# Tuning a nanobody against UPF0102 protein OSH07_00420

A leucine on a β-strand sits at the centre of this site, offering a binder both a hydrophobic side chain and a backbone to pair with. It belongs to the target, UPF0102 protein OSH07_00420 from Alphaproteobacteria.

Target sequence: MTKTATTRATTTMARPDRRASERRGRFAETVAALYLNLKGYRIVARRFRSPLGEIDLVMRRGDMLVFVEVKARRTRDAAILAITPAARDRLIRAAKSFIGRHPETAGLALRFDIVAILPRRLPHHIVDAFARDR

Starting nanobody: QLQLVESGGGLVQAGGSLRLSCTASGFTYIMGWFRQGPGKEREFVASISRSGGSTYYADSVKGRFTISRDNAKNTLYLQMNSLKSEDTAVYYCAAGKYFWVGSGDLVDYWGKGTRVTVSS

Predicted starting complex, target first:
């Protein structure tokens, strides 16, 4: 009977709660999805996973299919700095996996967006985050 | 194999207008225009969905160029107004099952190009 007290007391108080971090991530994705829904985007998929990468949200508006990365950051600048060439390449590969498994998406234009969830502020929607791909 | 044939290029004075056409030999999903200026890499100009309900423009041409299509004729258009010397390029028709907005990634078919020269 004493083992229950030992396990709960020691592990819970010593470290950041991974479940709290994960709940913040899921909350941010929910807020982003709602924000985009109010802007006329419809949810197509959430948390798409493939061997080539993951996509937080797949949204659609008209003939546009939008792959969304959600960033929970303290500032707008921190969210922009998280946009890296490696992150772009992973998202492109994951998006190719998505459209390959969803032939009904044929004929849609593809776009990558970032939604930054900022404390005590409206979400910041970065449309076409990979603009001017050279 | 789908073929894309551009026409309507030529010499025009700055401030003038020109309309490009591209005829596809068969069914197309998304179509668009790209251009390559002297000593530059090919760049995106505009794209349009099959329905015509979704269009996208490069910032450099927004407000001056209008993309449209006529699916009954399998023809894509680019109306170019208020032309500038930096619009001088070979313009390429493109078609694909998918386009990334603002990118040539996933283009399936390219035309041969039509030359546009804008004189000062």

Numbering runs sequentially along each chain rather than following an antibody scheme. Every structure and outcome here comes from computational prediction, with no assay behind it.

At the start, the nanobody's CDR3 lies along the target strand, with binder F99 and V101 making backbone hydrogen bonds to that leucine, L110. CDR1 rests against the target's A106–L108 loop, and serines in and beside CDR2 meet target D63. Each mutant is made from the parent sequence, the best design so far, and compared with it.

## 1. V101->T/D105->G

This CDR3 pair is predicted to diminish binding, so the parent sequence stays. Binder V101 lies against target M64 and R111, while binder D105 has no steady partner. The mutant cannot be placed reliably on the target. Threonine brings a hydroxyl into a packing position and glycine may loosen the loop, so either could be responsible.

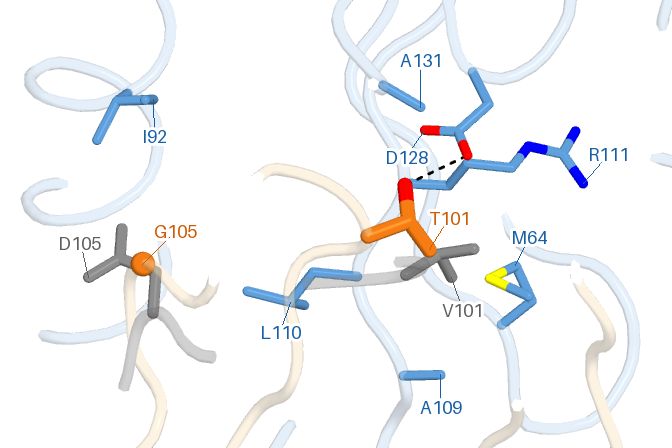
V101->T/D105->G near target M64, I92, L110 and R111, with old side chains in gray, new ones in orange and target residues in blue. In every panel, a dashed line is a polar contact in that particular model; the description keeps to bonds found in a majority of the models.

## 2. S49->T/F99->G

Predicted binding is sharply diminished, and both mutations are dropped. Binder S49 hydrogen-bonds to target D63, and binder F99 pairs with the backbone of target L110. The mutant yields no dependable complex. Glycine may make the pairing segment too flexible, although threonine's extra methyl could also interfere.

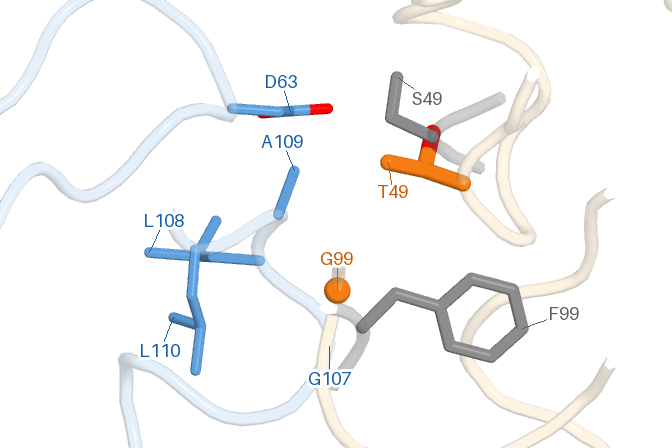
S49->T/F99->G with target D63 and the stretch from G107 to L110.

## 3. Y98->N/W100->L

Together these mutations are predicted to boost binding, and the mutant becomes the parent sequence. Binder N98 keeps the tyrosine's contacts with target I99 and L110, but its hydrogen bonds go to the backbone of target T105 and L108, instead of the T105 side chain and A106 backbone. Binder L100 gives up target F67 and A95, retains L110 and F112, and adds R111.

Further along CDR3, D105 now forms a salt bridge with target R88 and touches target I92. The smaller side chains may let the loop settle differently, but neither mutation can be credited alone.

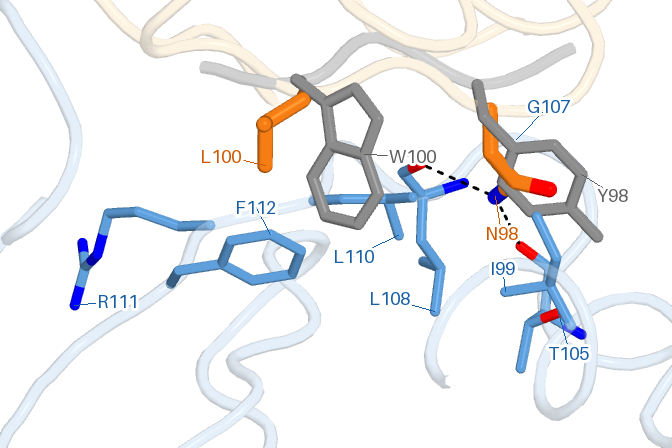
Y98->N/W100->L among target I99, T105, L108, L110, R111 and F112.

## 4. K97->H/F99->I

The pair is expected to diminish binding and is not kept. Binder H97, like the lysine, touches target A106 and pairs with the backbone of G107. The new isoleucine likewise preserves the backbone bond to target L110. These unchanged contacts leave the loss unexplained.

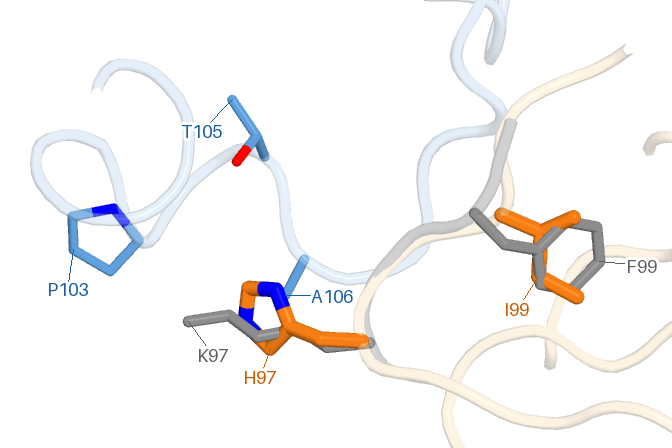
K97->H/F99->I beside target P103, T105 and A106.

## 5. Y29->A/S103->W

Here binding is predicted to diminish greatly, leaving the parent sequence in place. Binder Y29 covers target A106 and G107, and binder S103 hydrogen-bonds to target R88. With the ring removed at one position and a bulky indole added at the other, no convincing binding mode emerges. Lost packing and crowding are both plausible causes.

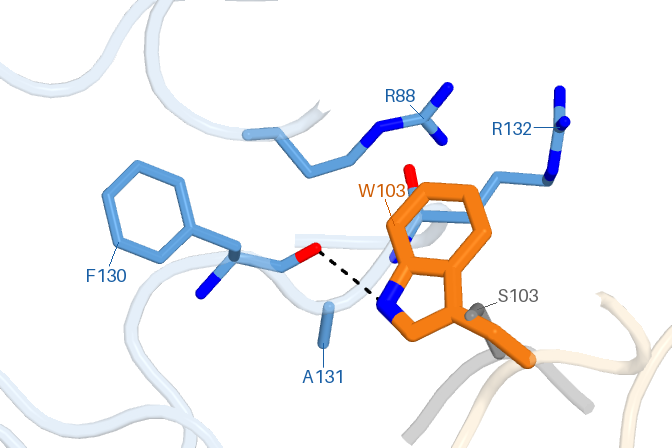
S103->W with target R88, F130, A131 and R132.

## 6. I30->N

This single CDR1 mutation is predicted to diminish binding severely and is discarded. Binder I30 sits against target G107 and A109, and the asparagine mutant has no well-defined position on the target. Those small residues offer no polar side chain, so an amide probably pays for shedding water with little in return.

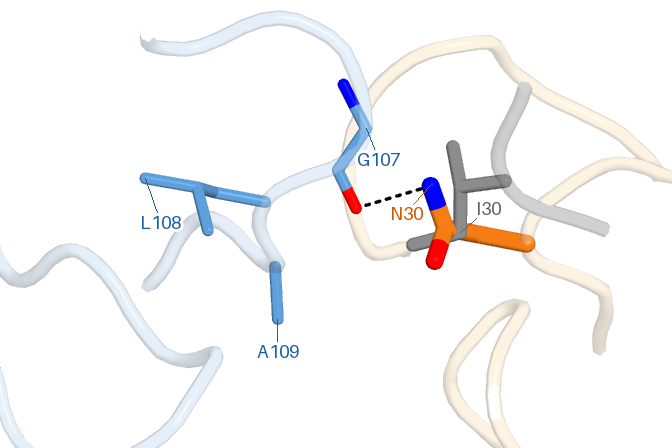
I30->N facing target G107, L108 and A109.

## 7. Y56->Q/D105->Y

Computed binding is diminished, so neither mutation carries forward. Binder Y56, just past CDR2, lies on target D63 and M64 and hydrogen-bonds to the backbone of R61, D63 and M64. Glutamine keeps only the M64 packing. Binder Y105 still touches target R88 and I92 but lacks the aspartate's charge for the salt bridge. Both positions lose polar interactions, and either loss could matter.

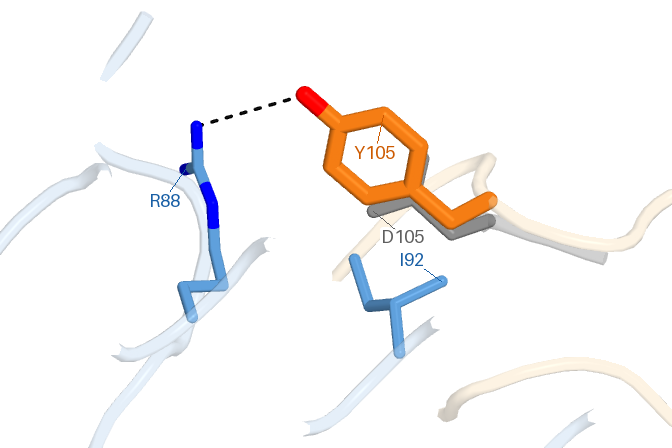
D105->Y next to target R88 and I92.

## 8. S54->R

Arginine at this CDR2 position is predicted to diminish binding markedly, and the serine stays. One might expect a salt bridge to target D63, but binder R54 merely rests against it, forfeiting the serine's hydrogen bond. Binder S49 also loses its bond to D63, and binder V101 leaves target R111, although binder Y56 gains target A109. The long side chain seems to disturb a fit that suits a small hydroxyl.

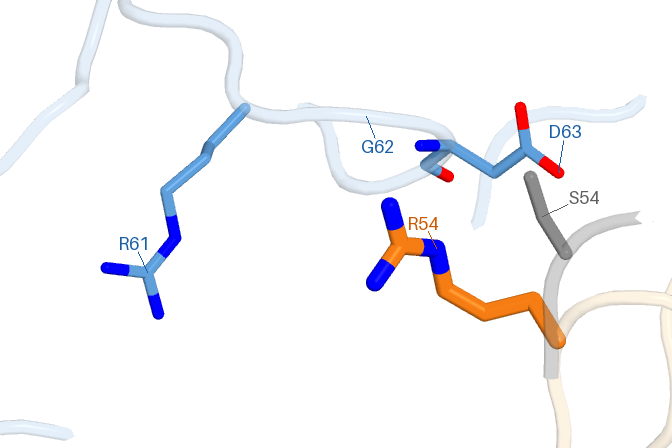
S54->R by target R61, G62 and D63.

## 9. V101->W

Modelled binding diminishes steeply, and the mutant is set aside. Tryptophan keeps the valine's contacts with target M64 and R111 and its backbone bond to L110. Around it, binder L100 trades target R111 for I92, and binder Y56 picks up target A109. The larger ring may displace its neighbours, though such modest shifts hardly explain so large a drop.

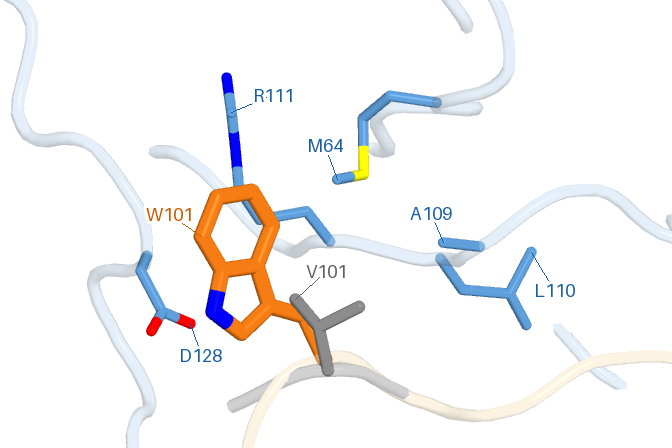
V101->W with target M64, A109, L110 and R111.

## 10. K97->Y

This mutation is predicted to diminish binding, so the parent sequence stands. The backbone bond to target G107 survives, but tyrosine loses the lysine's contact with target A106, and binder L100 loses target R111. A rigid ring may follow this target loop less easily than a flexible chain.

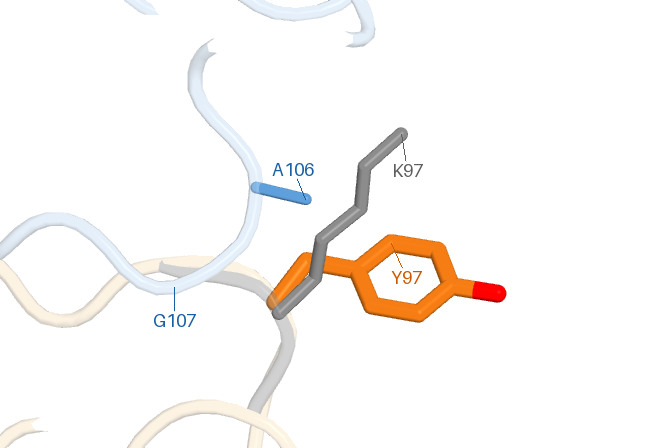
K97->Y alongside target A106 and G107.

## 11. L106->F

Phenylalanine is predicted to boost binding and joins the parent sequence. Binder L106, late in CDR3, touches only target K96. The ring reaches I92, A95, K96 and I99 on the target helix as well as L110 on the strand, apparently filling a hydrophobic hollow between them. Binder I30 also gains target L108, and binder D105 adds a backbone hydrogen bond to target K96.

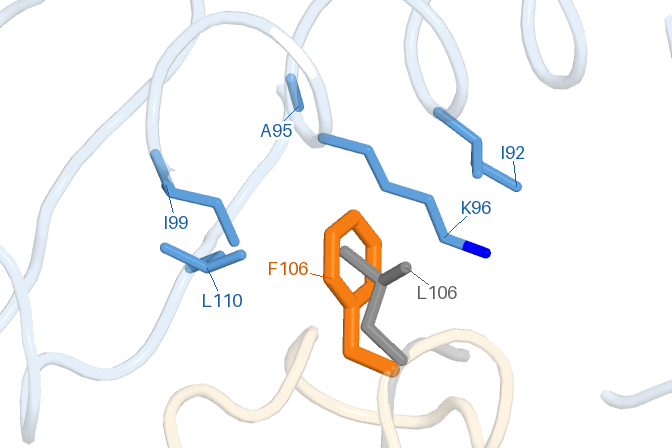
L106->F among target I92, A95, K96, I99 and L110.

## 12. K97->V/N98->Y

Predicted binding is essentially unchanged, and the parent sequence is retained. Binder V97 keeps the lysine's contacts with target A106 and G107. Binder Y98 still meets target I99 and L110, but replaces the asparagine's hydrogen bonds with its earlier bonds and packing at target T105 and A106.

Elsewhere, binder L100 gains target I92, while binder D105 and F106 lose target K96 and A95, respectively. Gains and losses may cancel, so neither mutation is necessarily neutral alone.

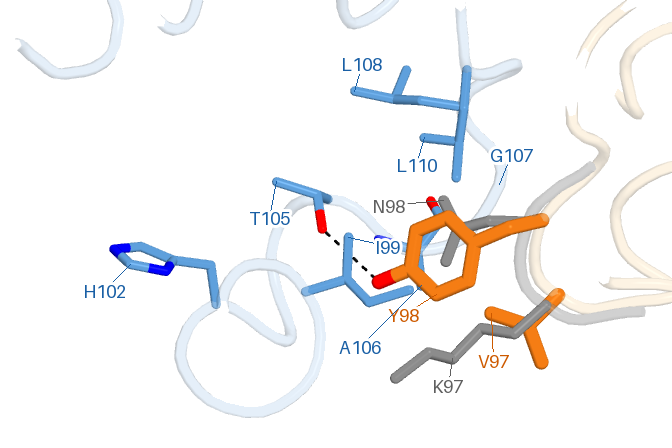
K97->V/N98->Y with target I99, T105, A106, G107, L108 and L110.

## 13. Y29->D/L100->W

These mutations are predicted to diminish binding substantially and are dropped. Binder D29 only grazes target A106, where tyrosine covers both A106 and G107. Binder W100 keeps target L110 and F112, leaves R111, spreads onto R88, I92, F130 and A131, and hydrogen-bonds to D128. Binder K97 gains a bond to the target I99 backbone, and binder F106 reaches target F112.

However, binder V101 loses its backbone bond to target L110. The added contacts apparently cannot offset the disturbed strand pairing, the lost CDR1 packing, or both.

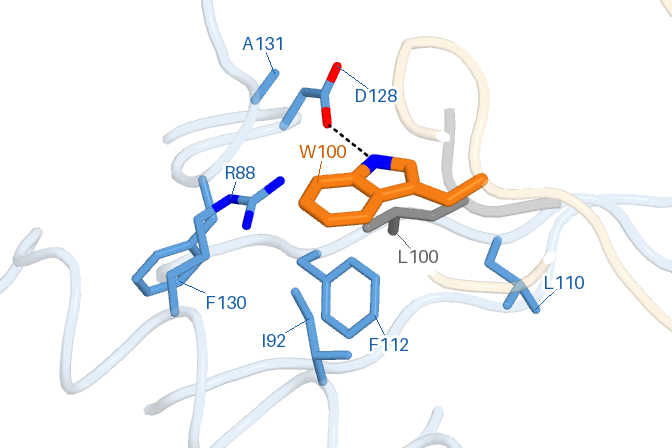
L100->W amid target R88, I92, L110, F112, D128, F130 and A131.

## 14. K97->R/G104->S

A boost in binding is predicted, and both mutations enter the parent sequence. Binder R97 keeps the lysine's contacts with target A106 and G107 and adds hydrogen bonds to target T105 and the backbone of I99, H102 and P103. A guanidinium group is well suited to the carbonyls exposed where a helix ends.

Binder position 104 has no steady contact before or after, and binder S54 loses its packing against target D63. The contacts point toward arginine, but this pair does not separate the two mutations.

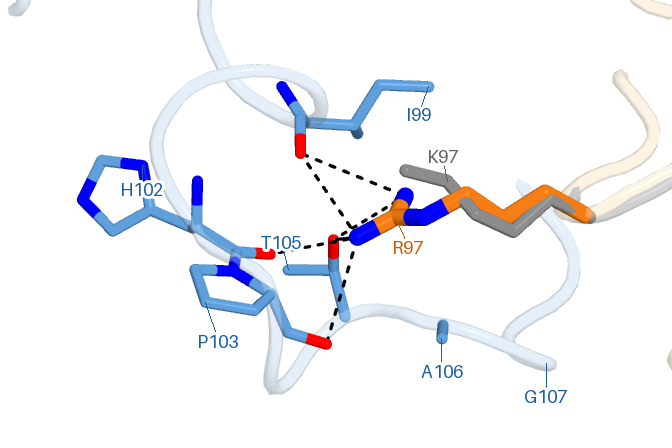
K97->R with target I99, H102, P103, T105, A106 and G107.

## 15. S49->E/R97->H

This mutant is expected to have greatly diminished binding and is not kept. Binder S49 only brushes target D63, whereas glutamate puts a negative charge close to that aspartate. Binder H97 holds target A106 and G107 but loses the arginine's side-chain hydrogen bonds. Binder I30 also leaves target G107, while binder S54 regains its packing on D63. Repulsion and lost bonds probably both contribute.

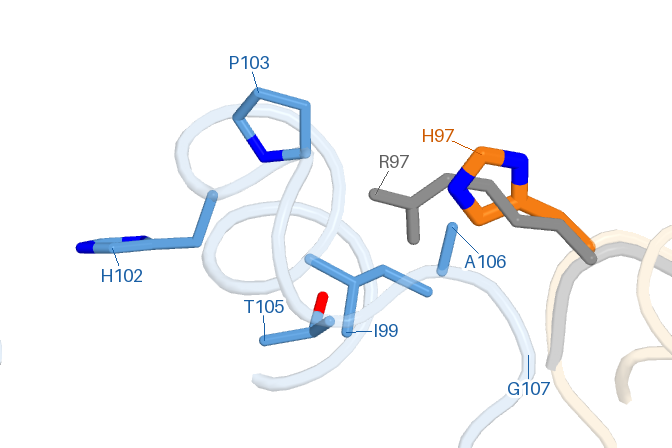
R97->H near target I99, H102, P103, T105, A106 and G107.

## 16. Y29->F

The prediction shows no appreciable change in binding, so tyrosine remains. Phenylalanine covers target A106 and G107 just as tyrosine does, and binder V101 regains target R111. The ring appears to do the work here, with the hydroxyl dispensable.

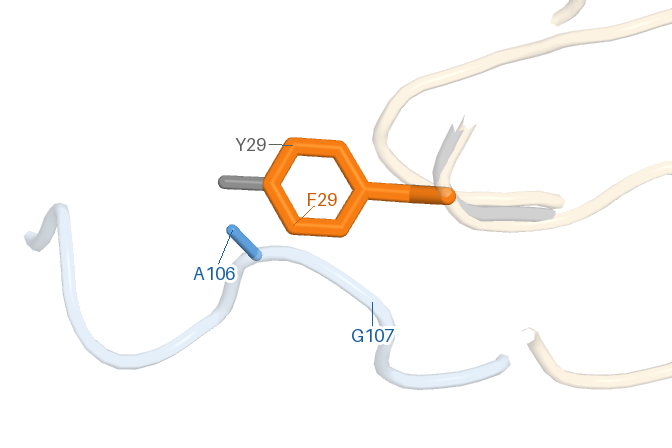
Y29->F against target A106 and G107.

## 17. N98->M

Methionine is predicted to diminish binding drastically, and the parent sequence holds. Binder N98 touches target I99 and L110 while bonding to the backbone of T105 and L108, whereas the mutant gives no trustworthy arrangement. Asparagine and tyrosine can both donate side-chain hydrogen bonds to this target loop. Methionine cannot, which may be why it fares so poorly.

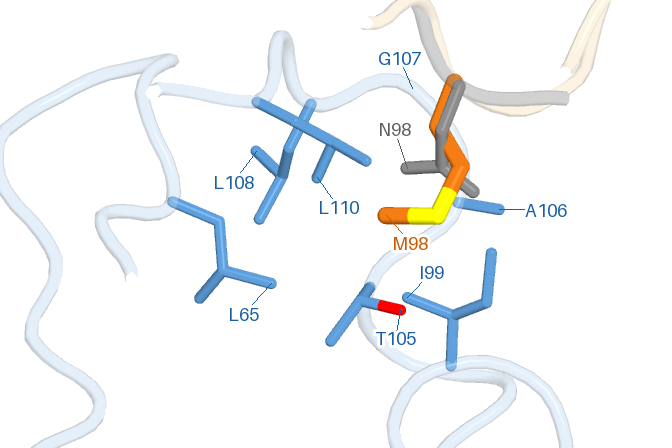
N98->M among target I99, T105, L108 and L110.

## 18. R97->L

With leucine, predicted binding diminishes, so arginine stays. Binder L97 preserves the contact with target A106 and the backbone bond to G107, but loses the bonds to target I99, H102, P103 and T105. Because binder S104 is unchanged, this supports a contribution from the arginine side chain itself.

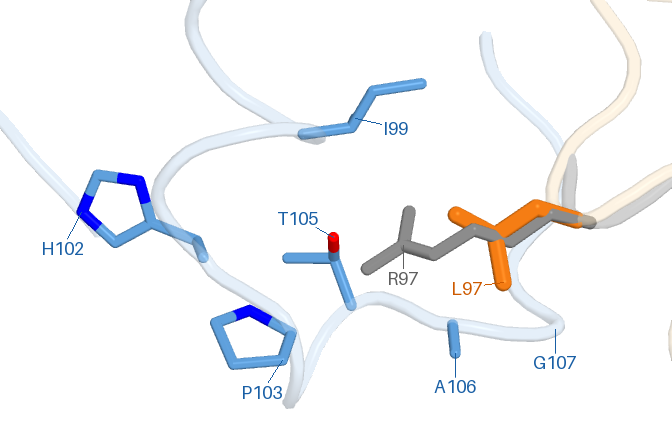
R97->L beside target I99, H102, P103, T105, A106 and G107.

## The final design and what the target favors

The best design carries K97->R/Y98->N/W100->L/G104->S/L106->F. Together these are predicted to boost binding greatly over the start, and the interface is modelled with confidence.

Final sequence: QLQLVESGGGLVQAGGSLRLSCTASGFTYIMGWFRQGPGKEREFVASISRSGGSTYYADSVKGRFTISRDNAKNTLYLQMNSLKSEDTAVYYCAAGRNFLVGSSDFVDYWGKGTRVTVSS

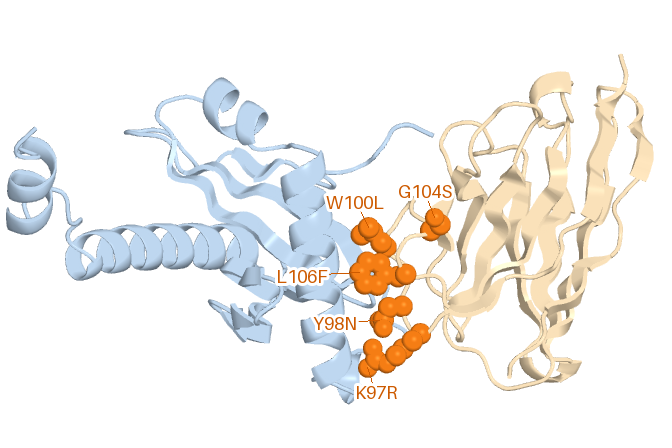
The whole final complex, with the target in pale blue, the binder in pale orange and side chains that differ from the start as orange spheres.

The predictions favor a CDR3 that pairs its backbone with target G107 and L110 through binder positions 97, 99 and 101. Along that segment they favor arginine at 97 for the carbonyls at the target helix's end, a hydrogen-bond donor such as asparagine at 98, and moderately sized hydrophobic residues at 100 and 101. Beyond it, binder F106 fills the space between helix and strand, while binder S103 and D105 give target R88 a hydroxyl and a negative charge.

Outside CDR3, the preferred binder has an aromatic ring at 29 and a hydrophobic side chain at 30 over target A106–A109, with a small hydroxyl at 54 and tyrosine at 56 by target D63 and M64. The predictions argue against asparagine at binder position 30, arginine at 54, methionine at 98 and tryptophan at 101. Less certainly, since they appear only in pairs, they also disfavor glycine at binder position 99 and an acidic side chain facing target D63.